Fitting an antibody to a DUF1036 protein

The chemical problem at this site was one of mixed surfaces. The target, a DUF1036 domain-containing protein from Rhodobacterales, presented aromatic rings, acidic side chains, an arginine and a run of glutamines across neighbouring strands and loops. An antibody Fv had to cover greasy groups without leaving polar ones buried and unpaired.

Target sequence: MGAATFFAIATPGAAIASLSLCNQSYDVLNIAIAEPHGAEFVTSGWWRVAPNQCATLRPEALQARYYYIFAADVFGNEALPGSTPMCIATGKFEIEGQQDCLIRGYLDARFYEIDTQQQDNWTVFVAPRP

Starting Fv: VH: QVQLKQSGAELMKPGASVKISCKATGYTFTNQLMEWVKQRPGHGLEWIGEINLGNGKTNYNEKFKGKATLTADTSSNTAYMQLSSLTSEDSAVYYCARKVKRQKSPYVQSREYFWGQGTSVTVSS VL: DIQLTQSPASLSASVGETVTITCRASGNIGIFVAWYQQKQGKSPQLLVYNINILADGVPSRFSGSGSGTQYSLKINSLQPEDFGNYYCQHEGKKSSTFGGGTKLELK

Modelled complex:
Amino acid sequence: MGAATFFAIATPGAAIASLSLCNQSYDVLNIAIAEPHGAEFVTSGWWRVAPNQCATLRPEALQARYYYIFAADVFGNEALPGSTPMCIATGKFEIEGQQDCLIRGYLDARFYEIDTQQQDNWTVFVAPRP
Amino acid sequence: QVQLKQSGAELMKPGASVKISCKATGYTFTNQLMEWVKQRPGHGLEWIGEINLGNGKTNYNEKFKGKATLTADTSSNTAYMQLSSLTSEDSAVYYCARKVKRQKSPYVQSREYFWGQGTSVTVSS
Amino acid sequence: DIQLTQSPASLSASVGETVTITCRASGNIGIFVAWYQQKQGKSPQLLVYNINILADGVPSRFSGSGSGTQYSLKINSLQPEDFGNYYCQHEGKKSSTFGGGTKLELK
Repeated sequence: MGAATFFAIATPGAAIASLSLCNQSYDVLNIAIAEPHGAEFVTSGWWRVAPNQCATLRPEALQARYYYIFAADVFGNEALPGSTPMCIATGKFEIEGQQDCLIRGYLDARFYEIDTQQQDNWTVFVAPRP
Repeated sequence: QVQLKQSGAELMKPGASVKISCKATGYTFTNQLMEWVKQRPGHGLEWIGEINLGNGKTNYNEKFKGKATLTADTSSNTAYMQLSSLTSEDSAVYYCARKVKRQKSPYVQSREYFWGQGTSVTVSS
Repeated sequence: DIQLTQSPASLSASVGETVTITCRASGNIGIFVAWYQQKQGKSPQLLVYNINILADGVPSRFSGSGSGTQYSLKINSLQPEDFGNYYCQHEGKKSSTFGGGTKLELK
């Protein structure tokens, strides 16, 4: 008889993925994010996103207007060019502050600015490189 | 190109209400947020609040809650600000403004901030 | 609420001079700091955002700097078109604050 099984217990369409990235390029992408925490940014990485897949980068409602994303393929080529310098590291990381990256033993990377226009969720699409 | 055209100057009596319009032309899909700013003579700029033209959501400076009401008509891409219970302290030039993110080249982003021409409101008795 | 205090309130300078305008915040404000120029009778125009990024079309003689609670706009080799009013701005969480302004006049 009809699937009286519990498909109505949860409303999966109500999930709030606050910041998501969809990879529409042909490459596997390594993703880092920067988000404001008080007066400083915290950068974190890495998310690995395969072609034609999406990932939730931040699962809670957005609390700021501007967020920053760094995306590169597995060869280090930038897939989402930006102009905002932030700190990254080669392995898994969570870094406070965006100044003096090299002195602190980190790397500089240019992050892409996302203007969420104060909305509670946002999706970034990464297109193939020209 | 984005342009913001505001309604004309208003001469008002104390206690009245006034509604100022700001029509955006050359709209882009990347920016739905319209901001409002007050400038009194001899004073600087004061942020009043903002409205999303797509969904009508607002954020207000606490100082202007109860004084200013922001609304929008998404079909005409026009924002409105109503000022109530006017006093001489409401005499000012009021601007609408809009920030737009631009991708100038594959590797360069920029931000532009478009302002209306201003609407002068004068409150006299 | 964050307050921004600009100094000086007024400044006289000659063409070719270098000037610096400062903006002090009542608390740490991070990177969302912008600078505007406003000529008499005109709307404000963006010069710098995110501390030190020049807006499109702004000459390289303008530069921004700062961190924490103290931020500056520097204008090297003033030109006649640089005289006017200058404002700093902080974009906060769903809010915004402007400084009180600095009037830059030809000496």

All the structures and binding outcomes here came from computation, and none was measured. Numbering runs sequentially along each chain, with no antibody scheme. Binder residues are marked VH or VL, and unmarked residues belong to the target. Each trial was made on the current lead and compared with it.

Trial 1. Think of VH L33F with VH Y107W as a large predicted downgrade to binding. In the starting design, VH Leu33 in CDR-H1 had packed against Arg65, Gln117 and Gln118, and VH Tyr107 in CDR-H3 against Pro81. The variant could not be placed reliably on the target, so there were no new contacts to inspect. Both side chains grew, making crowding plausible, but neither could be blamed individually. The starting design remained the current lead.

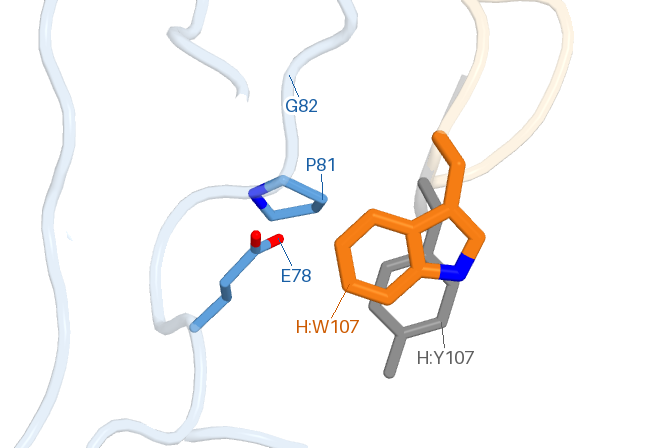
VH Y107W is shown near Glu78, Pro81 and Gly82, with the old side chain gray, the new one orange and the target's residues blue. Throughout, dashed lines are the polar contacts of just the one model drawn; some don't hold up in repeat predictions, and the text doesn't count them.

Trial 2. The predicted effect of VL G30L with VL E91Y was stronger binding. VL Gly30 in CDR-L1 had only grazed Ala39, whereas the leucine lay against Pro36, Ala39, Glu40 and Phe41. In CDR-L3, VL Glu91 had scarcely reached Tyr66, and the tyrosine packed against it. Both mutations plausibly covered nonpolar surface that had gone unused, though their shares could not be separated. Elsewhere, VH Glu50 gained a salt bridge to Arg65 and VH Lys99 a hydrogen bond to Tyr66, while VH Lys101 lost its bond to Tyr112. Both mutations were carried forward.

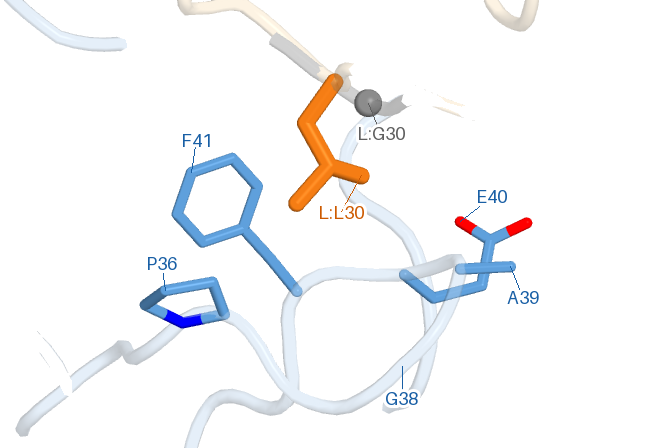
VL G30L is shown with Pro36, Ala39, Glu40 and Phe41.

Trial 3. Checked in silico, VL F32L with VL Y91M looked like a downgrade. VL Phe32 in CDR-L1 had packed on Pro36, Phe41 and Tyr66, and the leucine no longer reached Pro36. VL Met91 still lay against Tyr66, but the bonds recently gained by VH Glu50 and VH Lys99 disappeared, with VH Glu35 pairing with Arg65 instead. Flat rings may have suited this aromatic patch better than flexible chains did. The pair was dropped.

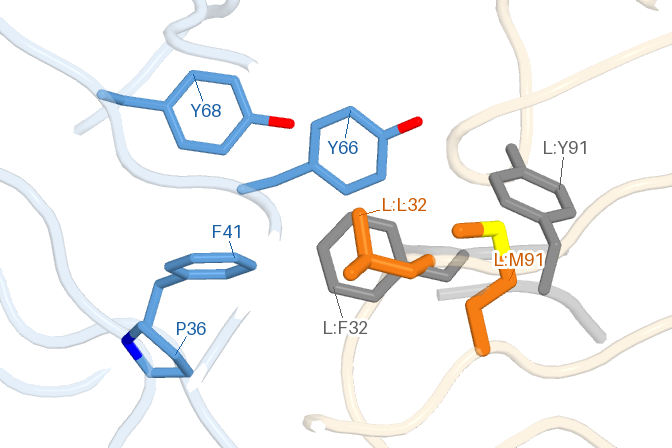
VL F32L and VL Y91M are shown with Pro36, Phe41, Tyr66 and Tyr68.

Trial 4. With VH L33V and VL I31L, the binder was predicted to grip the target less well. The valine kept the packing of VH Leu33 on Gln117, added a backbone hydrogen bond there and reached Gln118. In CDR-L1, VL Leu31 rested on Phe41 just as the isoleucine had. Those contacts did not explain the decline. The cost may have fallen on neighbours, since VH Thr30 and VH Gln32 lost backbone bonds to Gln117 and VH Glu50 lost its salt bridge, although other contacts formed. Neither mutation was kept.

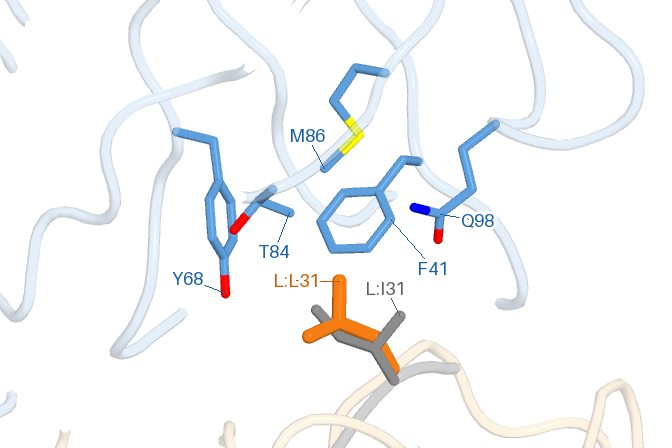
VL I31L is shown with Phe41, Tyr68 and Thr84.

Trial 5. The VH Y107G variant's predicted affinity was about unchanged. The tyrosine had packed on Pro81 and Arg110, while the glycine merely brushed Pro81 and Gly82. Removing a whole ring at no evident cost suggested that this contact contributed little overall. The current lead stood.

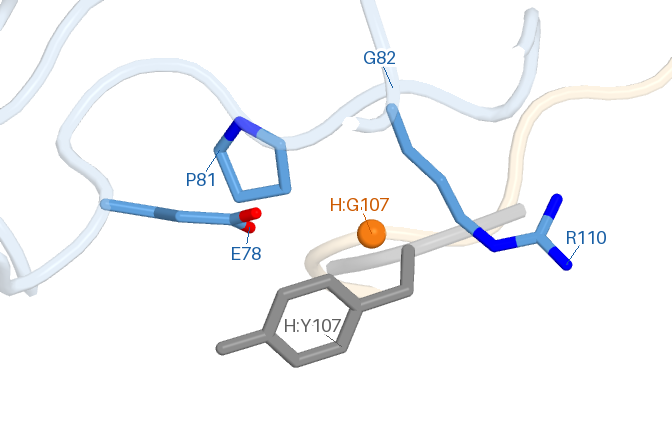
VH Y107G is shown with Pro81, Gly82 and Arg110.

Trial 6. VH Q103I and VH R111F, both in CDR-H3, were evaluated together, and the computed call was neutral. VH Gln103 had made only glancing contact with Pro81 and Tyr112, and the isoleucine made no lasting contact. VH Arg111 gave up its salt bridge to Glu113, which the phenylalanine hardly reached. VH Lys99 paired with Glu113 instead, perhaps compensating. Neither mutation was adopted.

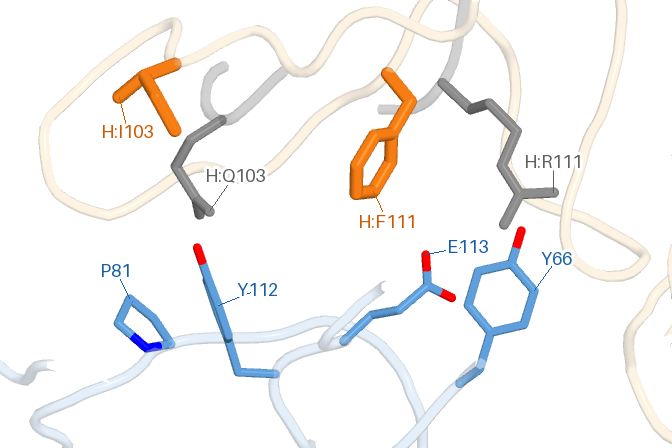
VH R111F and VH Q103I are shown with Tyr66, Pro81, Tyr112 and Glu113.

Trial 7. Think of VH Q32N with VH Y107G as a predicted upgrade to binding. In CDR-H1, the asparagine preserved the backbone hydrogen bond that VH Gln32 had made to Gln117, and neighbouring VH Asn31 now packed on that residue. VH Gly107 again gave up the tyrosine's packing. Because the glycine alone had been neutral, the gain pointed to the asparagine or to the combination. The shorter amide may have let the loop settle against Gln117. Both mutations entered the current lead.

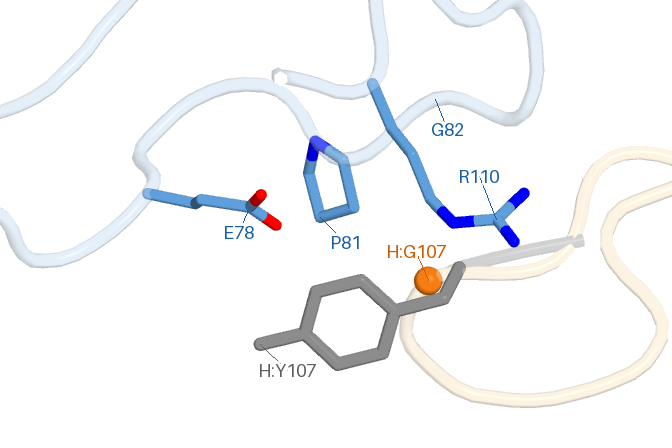
VH Y107G is shown with Glu78, Pro81, Gly82 and Arg110.

Trial 8. The expected effect of VH L33P with VL G92D was much weaker binding. VH Leu33 had packed on Gln117, and VL Gly92 in CDR-L3 had lightly touched Arg65. No trustworthy bound arrangement emerged for the variant. Proline restricts the backbone and removes its hydrogen-bond donor, while replacing glycine adds bulk and limits flexibility. Either might have distorted a loop, whatever attraction an aspartate offered Arg65. Both were discarded.

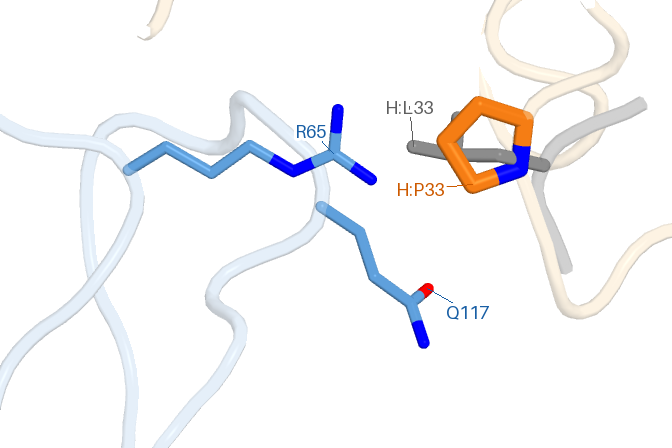
VH L33P is shown with Arg65 and Gln117.

Trial 9. Checked in silico, VH K101P with VH G107L looked like a wash. VH Lys101 in CDR-H3 had hydrogen-bonded to the backbone of Glu113, and the proline held no stable contact. VH Leu107, like the glycine, only skimmed the surface around Pro81. VH Gln109 gained packing on Glu113, so the lysine's bond was perhaps either minor or readily offset. The current lead was retained.

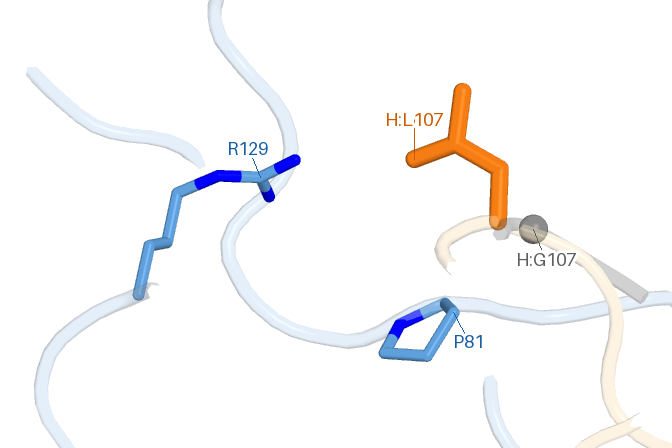
VH G107L is shown with Pro81 and Arg129.

Trial 10. With VH K101Y, the binder was predicted to grip the target better. In place of the lysine's bond to the Glu113 backbone, the tyrosine hydrogen-bonded to Glu113 and packed against both it and Asp115. VH Gln109 also gained packing on Glu113, and VL Ile53 on Ser83. This mutation stood alone, so it earned the credit. Even beside acidic residues, a broad ring with a hydroxyl apparently offered more than a flexible positive charge. It joined the current lead.

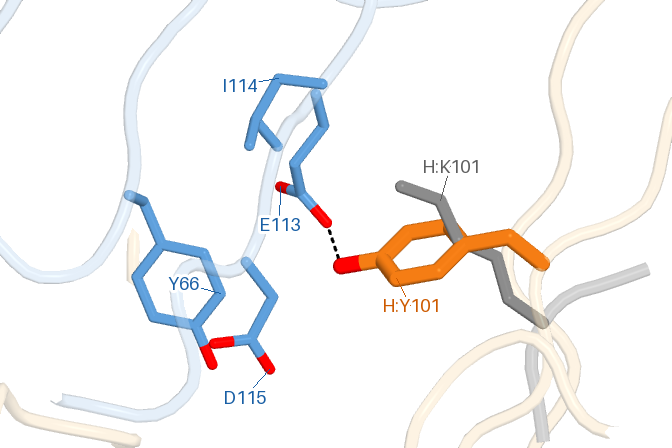
VH K101Y is shown with Tyr66, Glu113, Ile114 and Asp115.

Trial 11. The VH R111L variant's computed affinity was roughly maintained. The arginine's salt bridge to Glu113 vanished, and the leucine found no steady partner. As in trial 6, the bridge seemed dispensable, perhaps because pairing charges barely repaid the cost of stripping away their water. The arginine stayed.

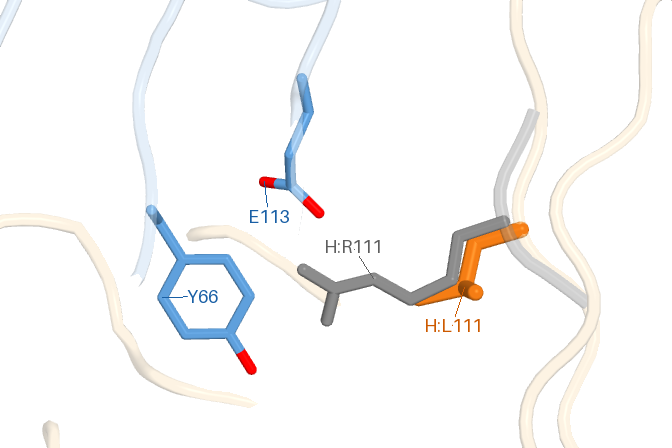
VH R111L is shown with Tyr66 and Glu113.

Trial 12. VH N52K and VL N50L were evaluated together, and the predicted effect was strongly unfavorable. In CDR-H2, VH Lys52 sat at the fringe of Gln117 and Gln119, as the asparagine had. In CDR-L2, VL Asn50 had hydrogen-bonded to Glu113, whereas the leucine only grazed Tyr68, Thr84 and Glu113. VH Asn31 and VH Asn32 also lost their hold on Gln117. Swapping a carboxylate's polar partner for hydrocarbon could have been costly, but so could disturbing CDR-H1. The pair was rejected.

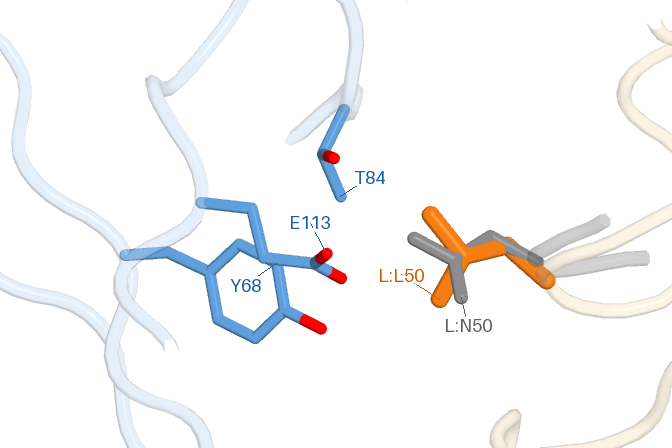
VL N50L is shown with Tyr68, Thr84 and Glu113.

Trial 13. Think of VH N32D with VL F32Y as a modelled downgrade to binding. VL Tyr32 kept the phenylalanine's packing on Phe41 and Tyr66 and added a hydrogen bond to Tyr68. VH Asp32, however, lost the asparagine's backbone bond to Gln117, and VH Asn31 lost its bond to Asp115, although new bonds to Gln117 formed nearby. A negative charge near Asp115 may have been unwelcome, but the tyrosine could not be cleared. Neither was kept.

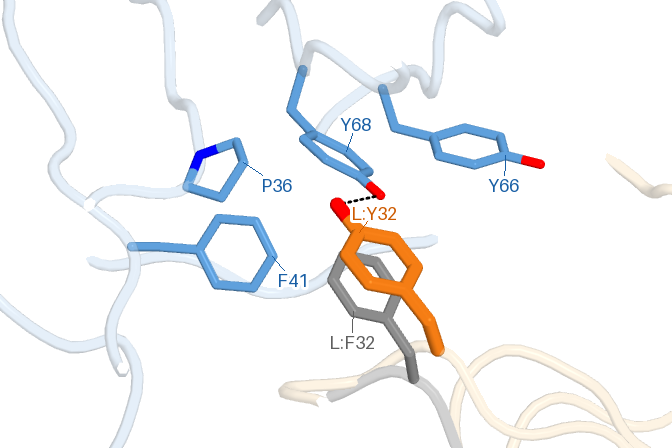
VL F32Y is shown with Pro36, Phe41, Tyr66 and Tyr68.

Trial 14. The predicted effect of VH R111Q with VL I31F was weaker binding. The glutamine replaced the salt bridge to Glu113 with a hydrogen bond. VL Phe31 extended the isoleucine's packing on Phe41 and Tyr68 to Thr84 and Gln98, but VL Asn28 lost contact with Ala39 and VL Lys93 its bond to the Gln63 backbone. Since losing the arginine had been tolerated before, the larger ring was the likelier culprit, possibly by displacing its neighbours. The pair was set aside.

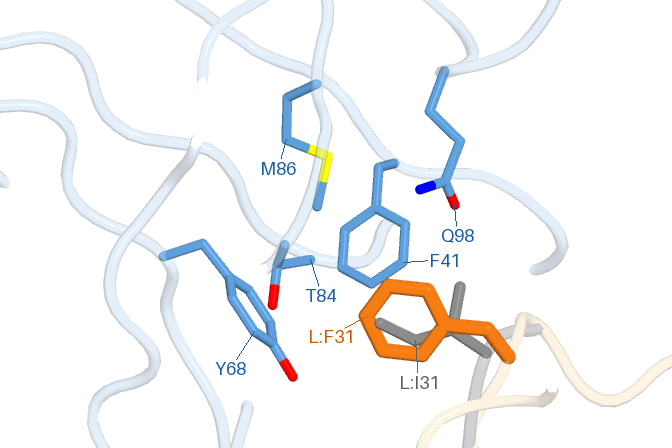
VL I31F is shown with Phe41, Tyr68, Thr84 and Gln98.

The best design was therefore the lead from trial 10, carrying VH Q32N, VH K101Y, VH Y107G, VL G30L and VL E91Y. Its interface was confidently modelled, and its predicted binding was far better than the starting design's.

Final Fv: VH: QVQLKQSGAELMKPGASVKISCKATGYTFTNNLMEWVKQRPGHGLEWIGEINLGNGKTNYNEKFKGKATLTADTSSNTAYMQLSSLTSEDSAVYYCARKVYRQKSPGVQSREYFWGQGTSVTVSS VL: DIQLTQSPASLSASVGETVTITCRASGNILIFVAWYQQKQGKSPQLLVYNINILADGVPSRFSGSGSGTQYSLKINSLQPEDFGNYYCQHYGKKSSTFGGGTKLELK

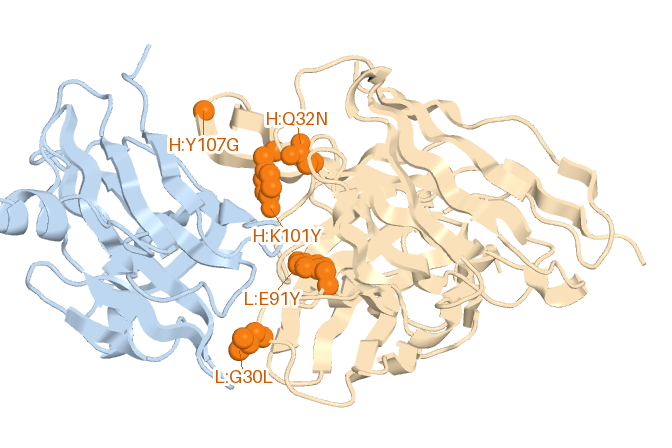
The whole final complex is shown with the target pale blue, the binder pale orange and the side chains that differ from the start as orange spheres.

What, then, did the predictions favor against this target? Over Pro36, Phe41, Tyr66 and Tyr68, they favored well-fitted nonpolar cover from VL Leu30 and VL Ile31 and the rings of VL Phe32 and VL Tyr91. At Glu113 and Asp115, they favored VH Tyr101, which both packed and hydrogen-bonded, supported by polar partners in VL Asn50, VH Gln109 and VH Lys99. Gln117 was best met by the neutral VH Asn31 and VH Asn32 beside VH Leu33, while Arg65 paired with the acidic VH Glu50. VH positions 107 and 111 tolerated very different side chains.

The predictions argued against replacing VH Leu33, VL Ile31 or VL Phe32, putting an acid at VH 32 or VL 92, a lysine at VH 52, or a hydrophobe at VL 50. Each of those cautions came from paired mutations, so none was established alone.